# Nanobody variants against a bacterial DUF1653 domain-containing protein

The target is a DUF1653 domain-containing protein from bacteria.

Target sequence: MTDVHPGRYRHFKGNDYEVILVARDTETEQPVVVYQALYGERGHWVRSLADFTARVSRDGYDGPRFVRMD

Starting nanobody, numbered sequentially along the chain: EVQLLESGGGEVQPGGSLRLSCAASGFTFSSNAMSWYRQAPGKQREWVSTIFGDGVTNYAESVKGRFTISRDNAKNTLYLQMSSLRAEDTAVYYCATYLPTNDNRPDDNAEPYWGQGTLVTVKP

All structures and binding effects described here are computed predictions, not measurements.

## Proline 112 to arginine

Changing proline 112 to arginine in the binder's CDR3 loop reduces predicted binding. Pro112 only grazes the target's Asp59. An arginine might pair with that acid, but this variant cannot be placed reliably on the target, perhaps because a long, positive side chain fits poorly near the target's Lys13. The starting sequence remains the working design.

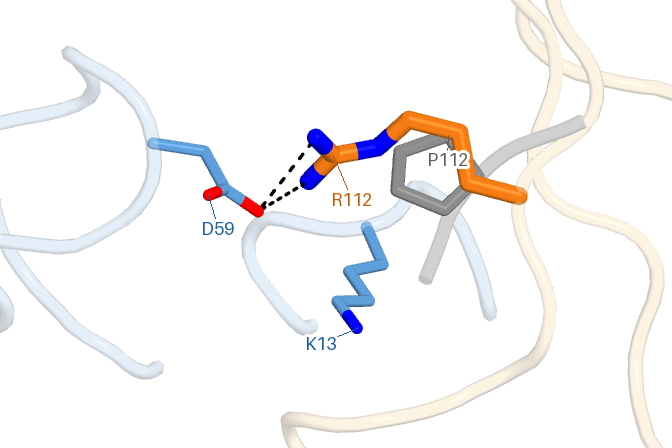
Proline 112 to arginine near target Lys13 and Asp59, with the old side chain gray, the new one orange and target residues blue. Throughout, dashed lines are the polar contacts of just the one model drawn; the description keeps to bonds found in a majority of the models.

## Tyrosine 98 to arginine

With tyrosine 98 changed to arginine in CDR3, computed binding goes down sharply. Tyr98 rests against the target's Lys13, and the variant has no dependable bound structure. An aromatic ring suits a lysine's hydrocarbon stem, whereas arginine probably repels its charged tip. Tyr98 stays.

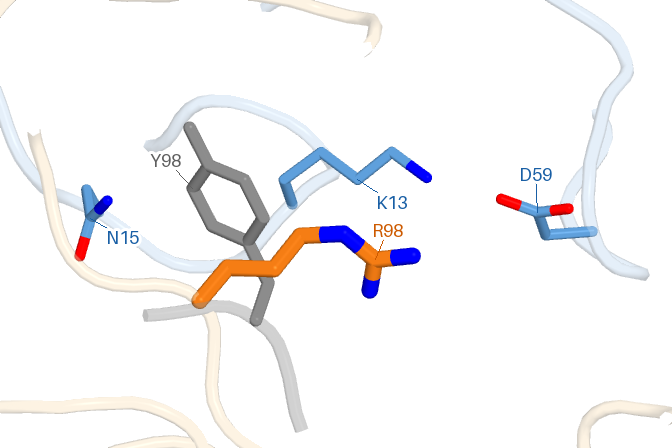
Tyrosine 98 to arginine, with target Lys13, Asn15 and Asp59.

## Glycine 53 to tyrosine

The variant changing glycine 53 to tyrosine in CDR2 is expected to be a stronger binder. Glycine makes no lasting contact, while tyrosine forms a hydrogen bond with the target's Asp16. The ring apparently carries its hydroxyl across a gap that glycine leaves empty. This variant becomes the working design.

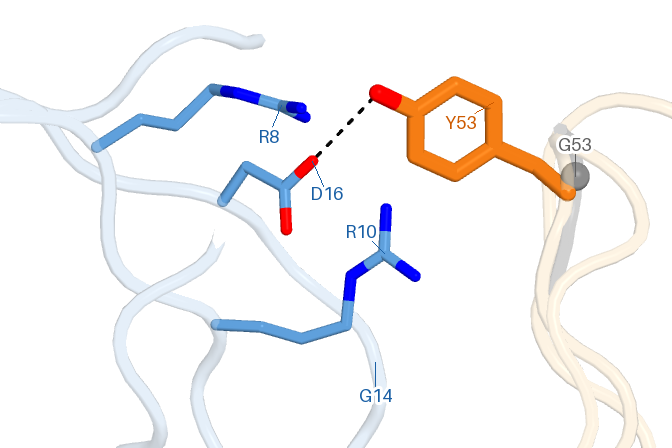
Glycine 53 to tyrosine, with target Arg8, Arg10, Gly14 and Asp16.

## Aspartate 54 to asparagine

Predicted binding is greatly reduced when aspartate 54 changes to asparagine in CDR2. Asp54 forms a salt bridge with the target's Arg10, and no clear binding arrangement emerges for the variant. Asparagine is similar in size but neutral, which suggests that the charge itself matters. Asp54 is retained.

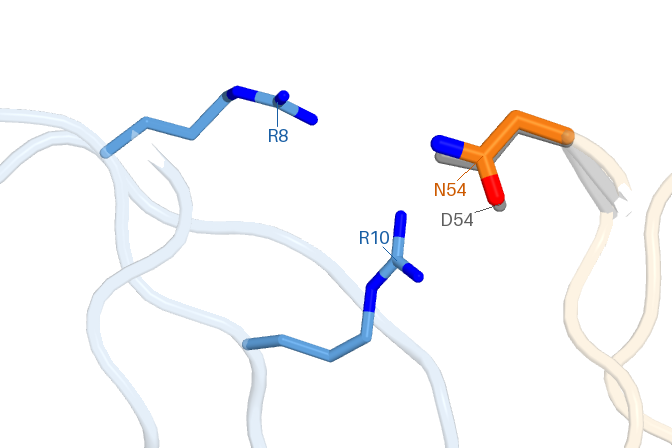
Aspartate 54 to asparagine, overlaid on the earlier design's pose, with target Arg8 and Arg10.

## Aspartate 54 to valine, asparagine 104 to tyrosine, proline 106 to leucine

Together, these changes in CDR2 and CDR3 lower computed binding steeply. Valine cannot keep the salt bridge to the target's Arg10. In the working design, Asn104 lies against target Ala37 and Tyr39, and Pro106 against target Tyr17, Tyr35 and Trp45. Larger side chains may disturb this fit, but the variant's placement is uncertain and the loss cannot be assigned to one change. None is kept.

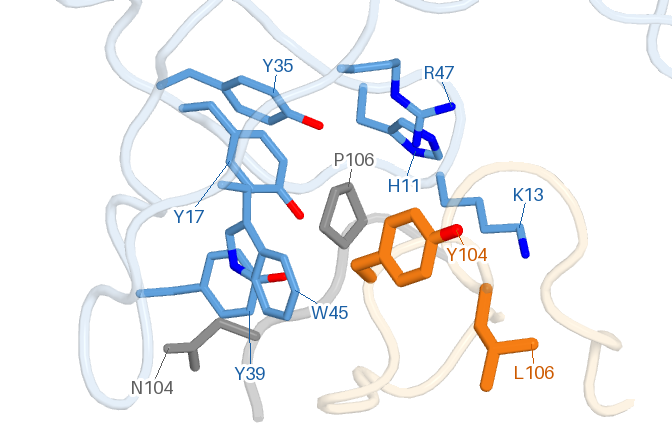
Asparagine 104 to tyrosine and proline 106 to leucine, overlaid on the earlier pose, with target residues including Tyr17, Tyr35, Tyr39 and Trp45.

## Proline 100 to leucine

Changing proline 100 to leucine in CDR3 leaves predicted binding essentially unchanged. Leucine packs against the target's Asn15 and Tyr39, which proline only brushes. Hydrogen bonds also appear from binder Tyr98 to target Asp59 and between the backbones of binder Asn102 and target Glu41. The added contacts bring no clear benefit, and the working design keeps proline.

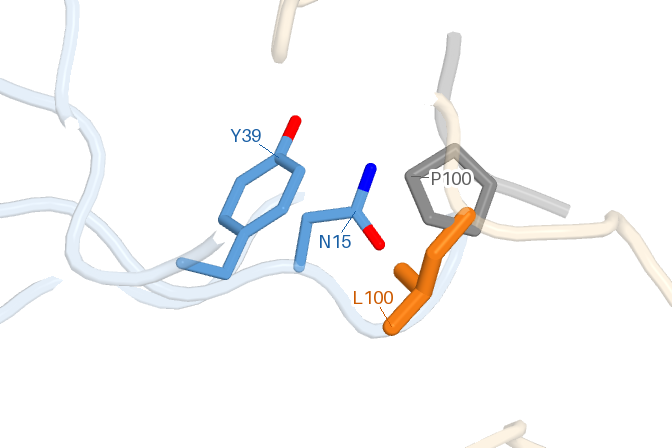
Proline 100 to leucine, with target Asn15 and Tyr39.

## Tyrosine 53 to serine

A weaker binder is expected from changing tyrosine 53 to serine in CDR2. The hydrogen bond to the target's Asp16 disappears, and serine finds no steady partner. Both side chains carry a hydroxyl, so reach is the likely difference, consistent with glycine's lack of contact here. Tyr53 stays.

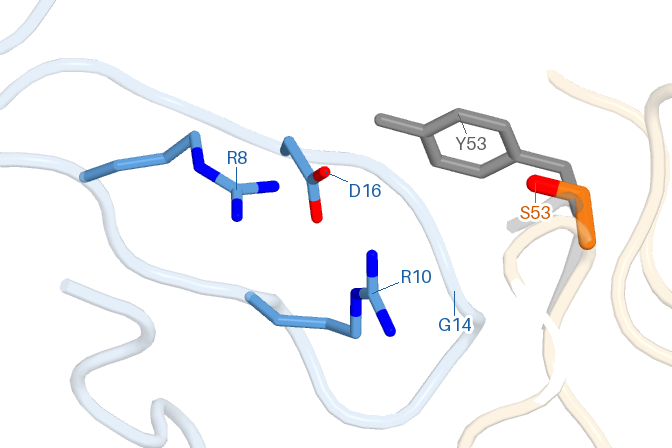
Tyrosine 53 to serine, with target Arg8, Arg10, Gly14 and Asp16.

## Proline 112 to asparagine

Computed binding goes up when proline 112 changes to asparagine in CDR3. Proline simply rests against the target's Asp59, whereas asparagine hydrogen-bonds to both Asp59 and Lys13. A neutral amide can donate and accept hydrogen bonds, which may suit these opposite charges better than arginine does.

Elsewhere in the loop, Asp107 gains contacts with target His11 and Tyr17, while Asn104 loses those with target Ala37 and Tyr39. The working design now carries Tyr53 and Asn112.

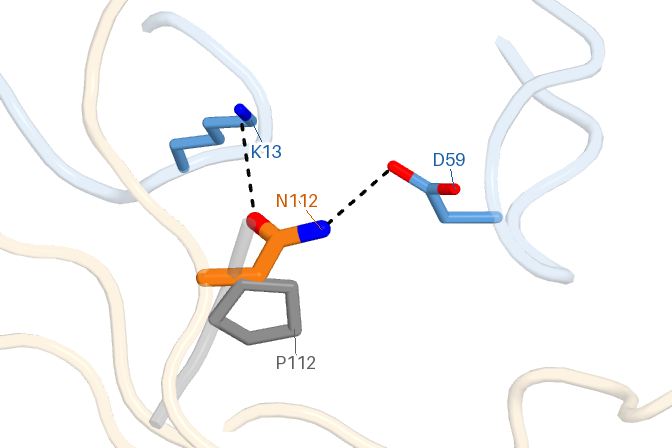
Proline 112 to asparagine, with target Lys13 and Asp59.

## Phenylalanine 52 to tryptophan

Changing phenylalanine 52 to tryptophan in CDR2 is expected to give a much weaker binder. Phe52 sits against the target's Arg10 and Gly14, and the variant yields no trustworthy complex. Glycine lets a ring approach the target backbone closely, so there may be no room for the larger indole. Phe52 is kept.

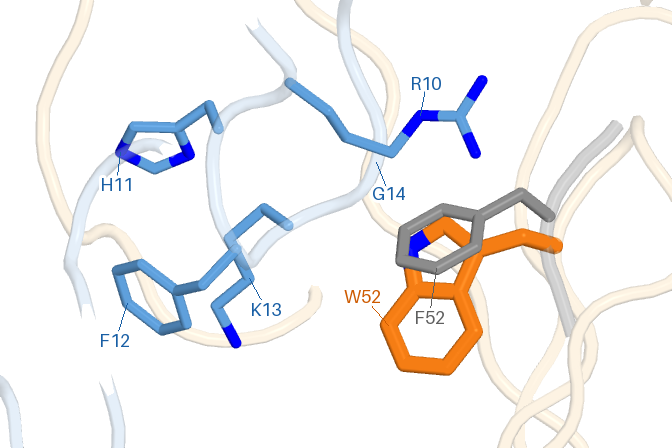
Phenylalanine 52 to tryptophan, with target Arg10 through Gly14.

## Proline 100 to leucine, alongside Asn112

With Asn112 now in the binder, changing proline 100 to leucine greatly reduces predicted binding. Leucine again packs against target Asn15 and Tyr39, where proline only skims Tyr39. However, binder Asp107 loses its contacts with target His11 and Tyr17, while binder Asn104 returns to target Ala37 and Tyr39. This largely reverses the shift that accompanies Asn112, which may explain why a previously neutral change is costly here. The variant is set aside.

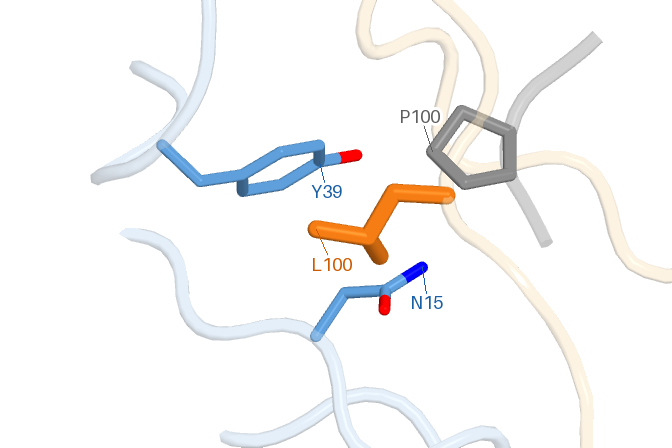
Proline 100 to leucine, beside target Asn15 and Tyr39.

## Asparagine 112 to lysine

Computed binding falls a long way on changing asparagine 112 to lysine. Lysine lies against the target's Asp59 and bonds to its backbone, but the hydrogen bond to target Lys13 is lost, as is the packing of binder Trp47 against target Tyr61. As with arginine, a positive charge near Lys13 is a plausible cause. Asn112 stays.

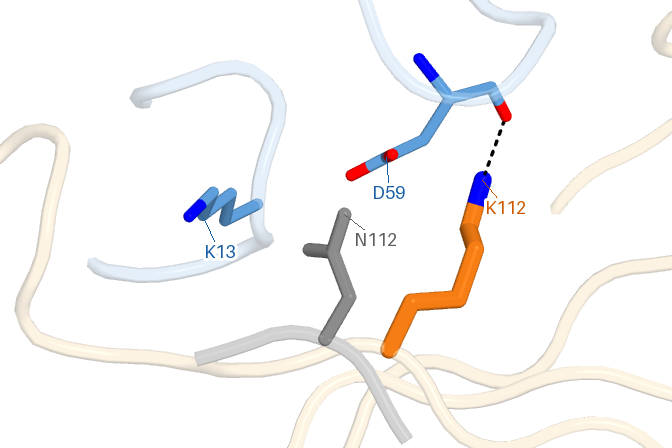
Asparagine 112 to lysine, with target Lys13 and Asp59.

## Asparagine 32 to tyrosine

The variant changing asparagine 32 to tyrosine in CDR1 is expected to be a far weaker binder. Neither residue touches the target consistently. Binder Asp108 gains a backbone hydrogen bond with target Arg58 and loses packing against target Arg65, but these small differences do not explain so large a drop. Asn32 is retained.

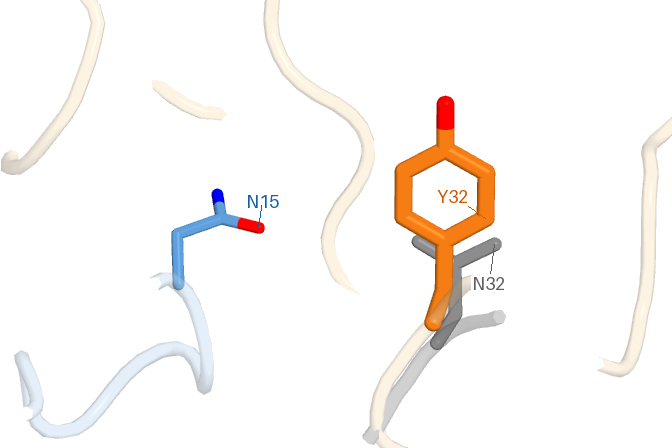
Asparagine 32 to tyrosine, with target Asn15.

## Aspartate 108 to tyrosine

Changing aspartate 108 to tyrosine in CDR3 severely reduces predicted binding. Asp108 forms salt bridges with the target's Arg47, Arg58 and Arg65, plus hydrogen bonds with its His11 and Lys13. Tyrosine keeps only a glancing contact with Arg47. A bulky, neutral ring presumably cannot replace a compact negative charge among these arginines. The change is dropped.

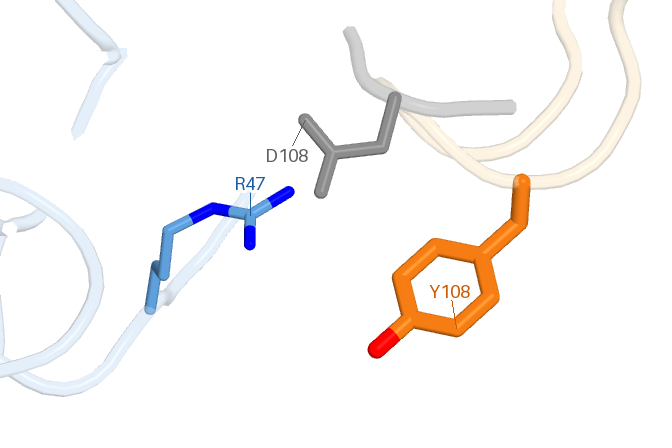
Aspartate 108 to tyrosine near target Arg47, with the old binder overlaid on the new pose.

## Tyrosine 98 to aspartate, aspartate 108 to lysine, asparagine 112 to methionine

Computed binding goes down heavily with these CDR3 changes. Asp98 keeps tyrosine's packing against the target's Lys13 and adds a salt bridge to it, but neither Lys108 nor Met112 holds any steady contact. The new bridge apparently cannot offset losing both the bridges to the target's arginines and the hydrogen bonds of Asn112, although the individual effects cannot be separated. The working design is unchanged.

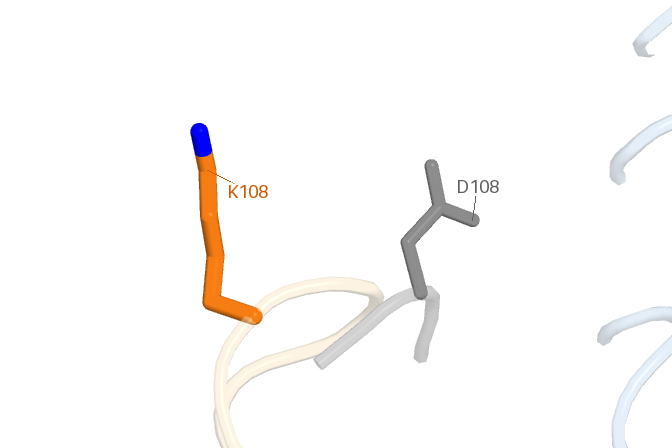
Aspartate 108 to lysine, with the old binder overlaid on the new pose and no target residue near enough to draw.

## Aspartate 108 to glutamate

Predicted binding is reduced by changing aspartate 108 to glutamate. Although the charge is preserved, glutamate makes no stable contact with the target's arginines or any other target residue, and binder Asn112 loses its hydrogen bond to target Lys13. The site seems to select for length as well as charge. Asp108 stays.

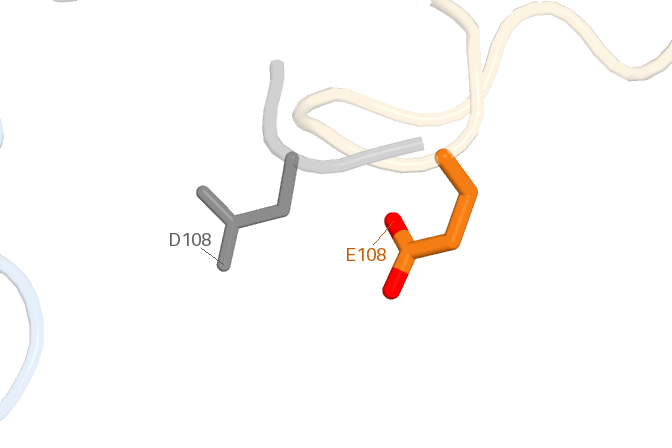
Aspartate 108 to glutamate, with the old binder overlaid on the new pose and no target residue within drawing range.

## Aspartate 103 to proline, aspartate 107 to alanine, asparagine 112 to glutamine

This CDR3 combination is expected to make a much weaker binder. Pro103 brushes target Tyr39, where aspartate has no regular contact. Ala107 stays against target His11 but gives up aspartate's salt bridge to target Arg47 and hydrogen bond to target Tyr35. Gln112 scarcely reaches target Asp59 and lacks asparagine's hydrogen bonds. The lost bonds or a stiffer loop could each contribute, and the variant is not carried forward.

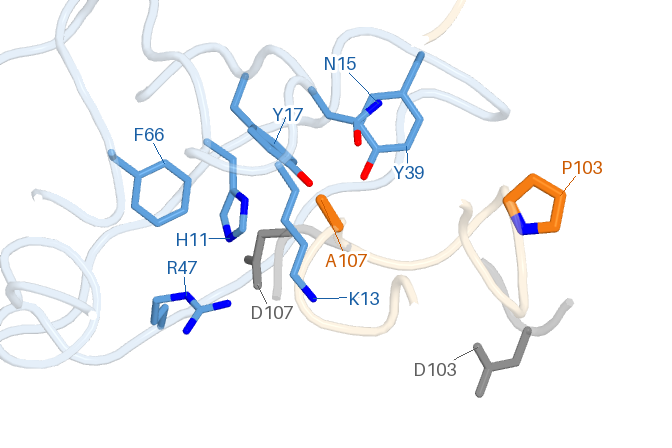
Aspartate 107 to alanine and aspartate 103 to proline, with target residues including His11, Tyr17, Tyr39 and Arg47.

## Aspartate 54 to glutamine, arginine 105 to valine, aspartate 108 to glutamine

Predicted binding drops sharply under these changes, and the modelled complex is unreliable. Binder Arg105 has only marginal contact with target Trp45, but Asp54 and Asp108 both form salt bridges with target arginines. Neutralizing the acids is a likely cause, given the single changes at those positions, while valine's effect is unknown. None is adopted.

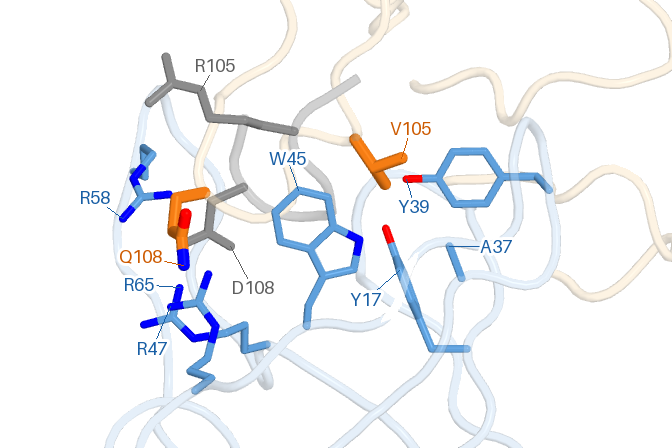
Aspartate 108 to glutamine and arginine 105 to valine, overlaid on the earlier pose, with target residues including Trp45, Arg47, Arg58 and Arg65.

## Tyrosine 53 to serine, aspartate 54 to glutamate, aspartate 107 to glutamate

A far weaker binder is expected from this set, whose position on the target is unresolved. Serine at 53 alone already forfeits the bond to target Asp16. The glutamates keep their charge but may be too long to reproduce the salt bridges from Asp54 to target Arg10 and from Asp107 to target Arg47. Each change's share is unclear, and the working design stands.

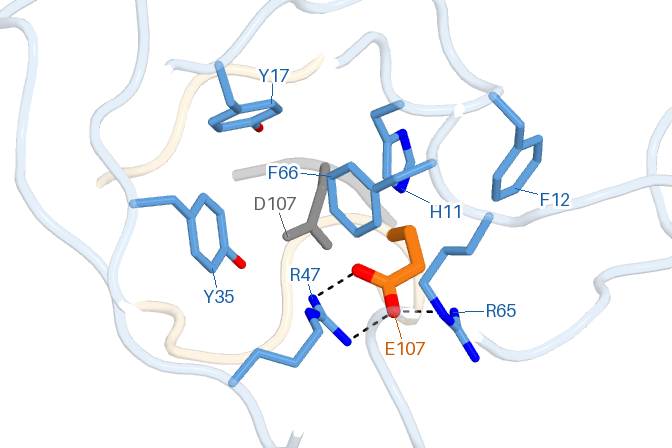
Aspartate 107 to glutamate, with target residues including His11, Tyr17, Tyr35 and Arg47.

## Proline 100 to leucine, arginine 105 to leucine, aspartate 107 to alanine

Predicted binding is improved by these CDR3 changes. Leu100 packs against target Tyr39, which proline hardly reaches. Leu105 trades arginine's faint contact with target Trp45 for a backbone hydrogen bond to Tyr39. Ala107 loses the salt bridge to target Arg47 but nestles against target His11, Asn15 and Tyr17, with backbone hydrogen bonds to Tyr17 and Tyr39.

The loop may settle differently around the target's Tyr39 when the changes come together. No single one can take the credit: Leu100 alone is neutral or very costly, and Ala107 also occurs in an unfavorable combination. All three are carried forward.

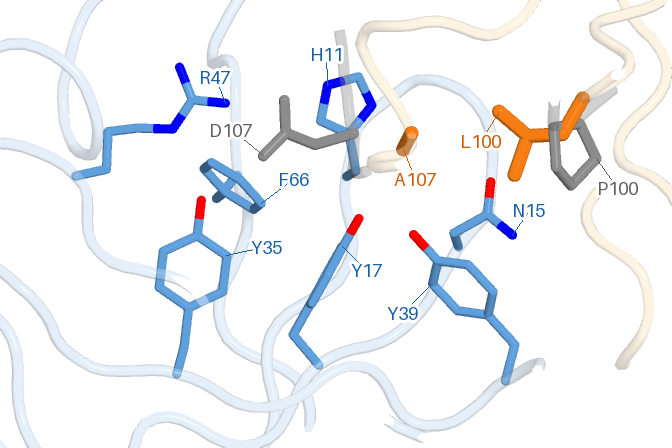
Aspartate 107 to alanine and proline 100 to leucine, with target residues including His11, Asn15, Tyr17 and Tyr39.

## What the target wants from a binder

The best design of the series carries Tyr53, Leu100, Leu105, Ala107 and Asn112. It is expected to be a much stronger binder than the start, and its interface is modelled with confidence.

Final sequence: EVQLLESGGGEVQPGGSLRLSCAASGFTFSSNAMSWYRQAPGKQREWVSTIFYDGVTNYAESVKGRFTISRDNAKNTLYLQMSSLRAEDTAVYYCATYLLTNDNLPADNAENYWGQGTLVTVKP

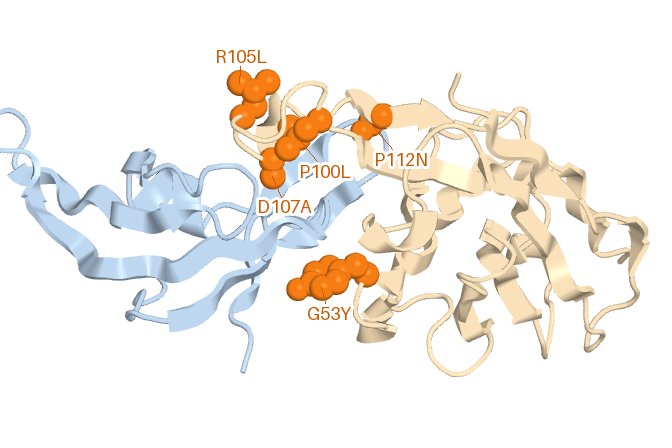
The final complex, with the target pale blue, the binder pale orange and side chains that differ from the start as orange spheres.

The predictions favor short acids facing the target's arginines: binder Asp54 at Arg10, and binder Asp108 at Arg47 and Arg65. They also favor aromatic residues of the right reach, with Phe52 against target Arg10 and Gly14, Tyr53 bonding to target Arg8 and Asp16, and Tyr98 against target Lys13. Position 112 does best with a short, neutral amide beside target Asp59.

Leu100, Leu105 and Ala107 are favored as a group around target Tyr39, with binder Pro106 against target Trp45. The binder's framework residues Tyr37 and Trp47 meet the target around Gly60 and Tyr61, although no variant tests them.

The predictions argue against neutralizing or lengthening the acids at 54 and 108, placing positive charges at 98 or 112, shortening Tyr53, and enlarging Phe52 or Asn32. They also suggest judging CDR3 changes in context, since a contact gained at one position can come with losses elsewhere in the loop.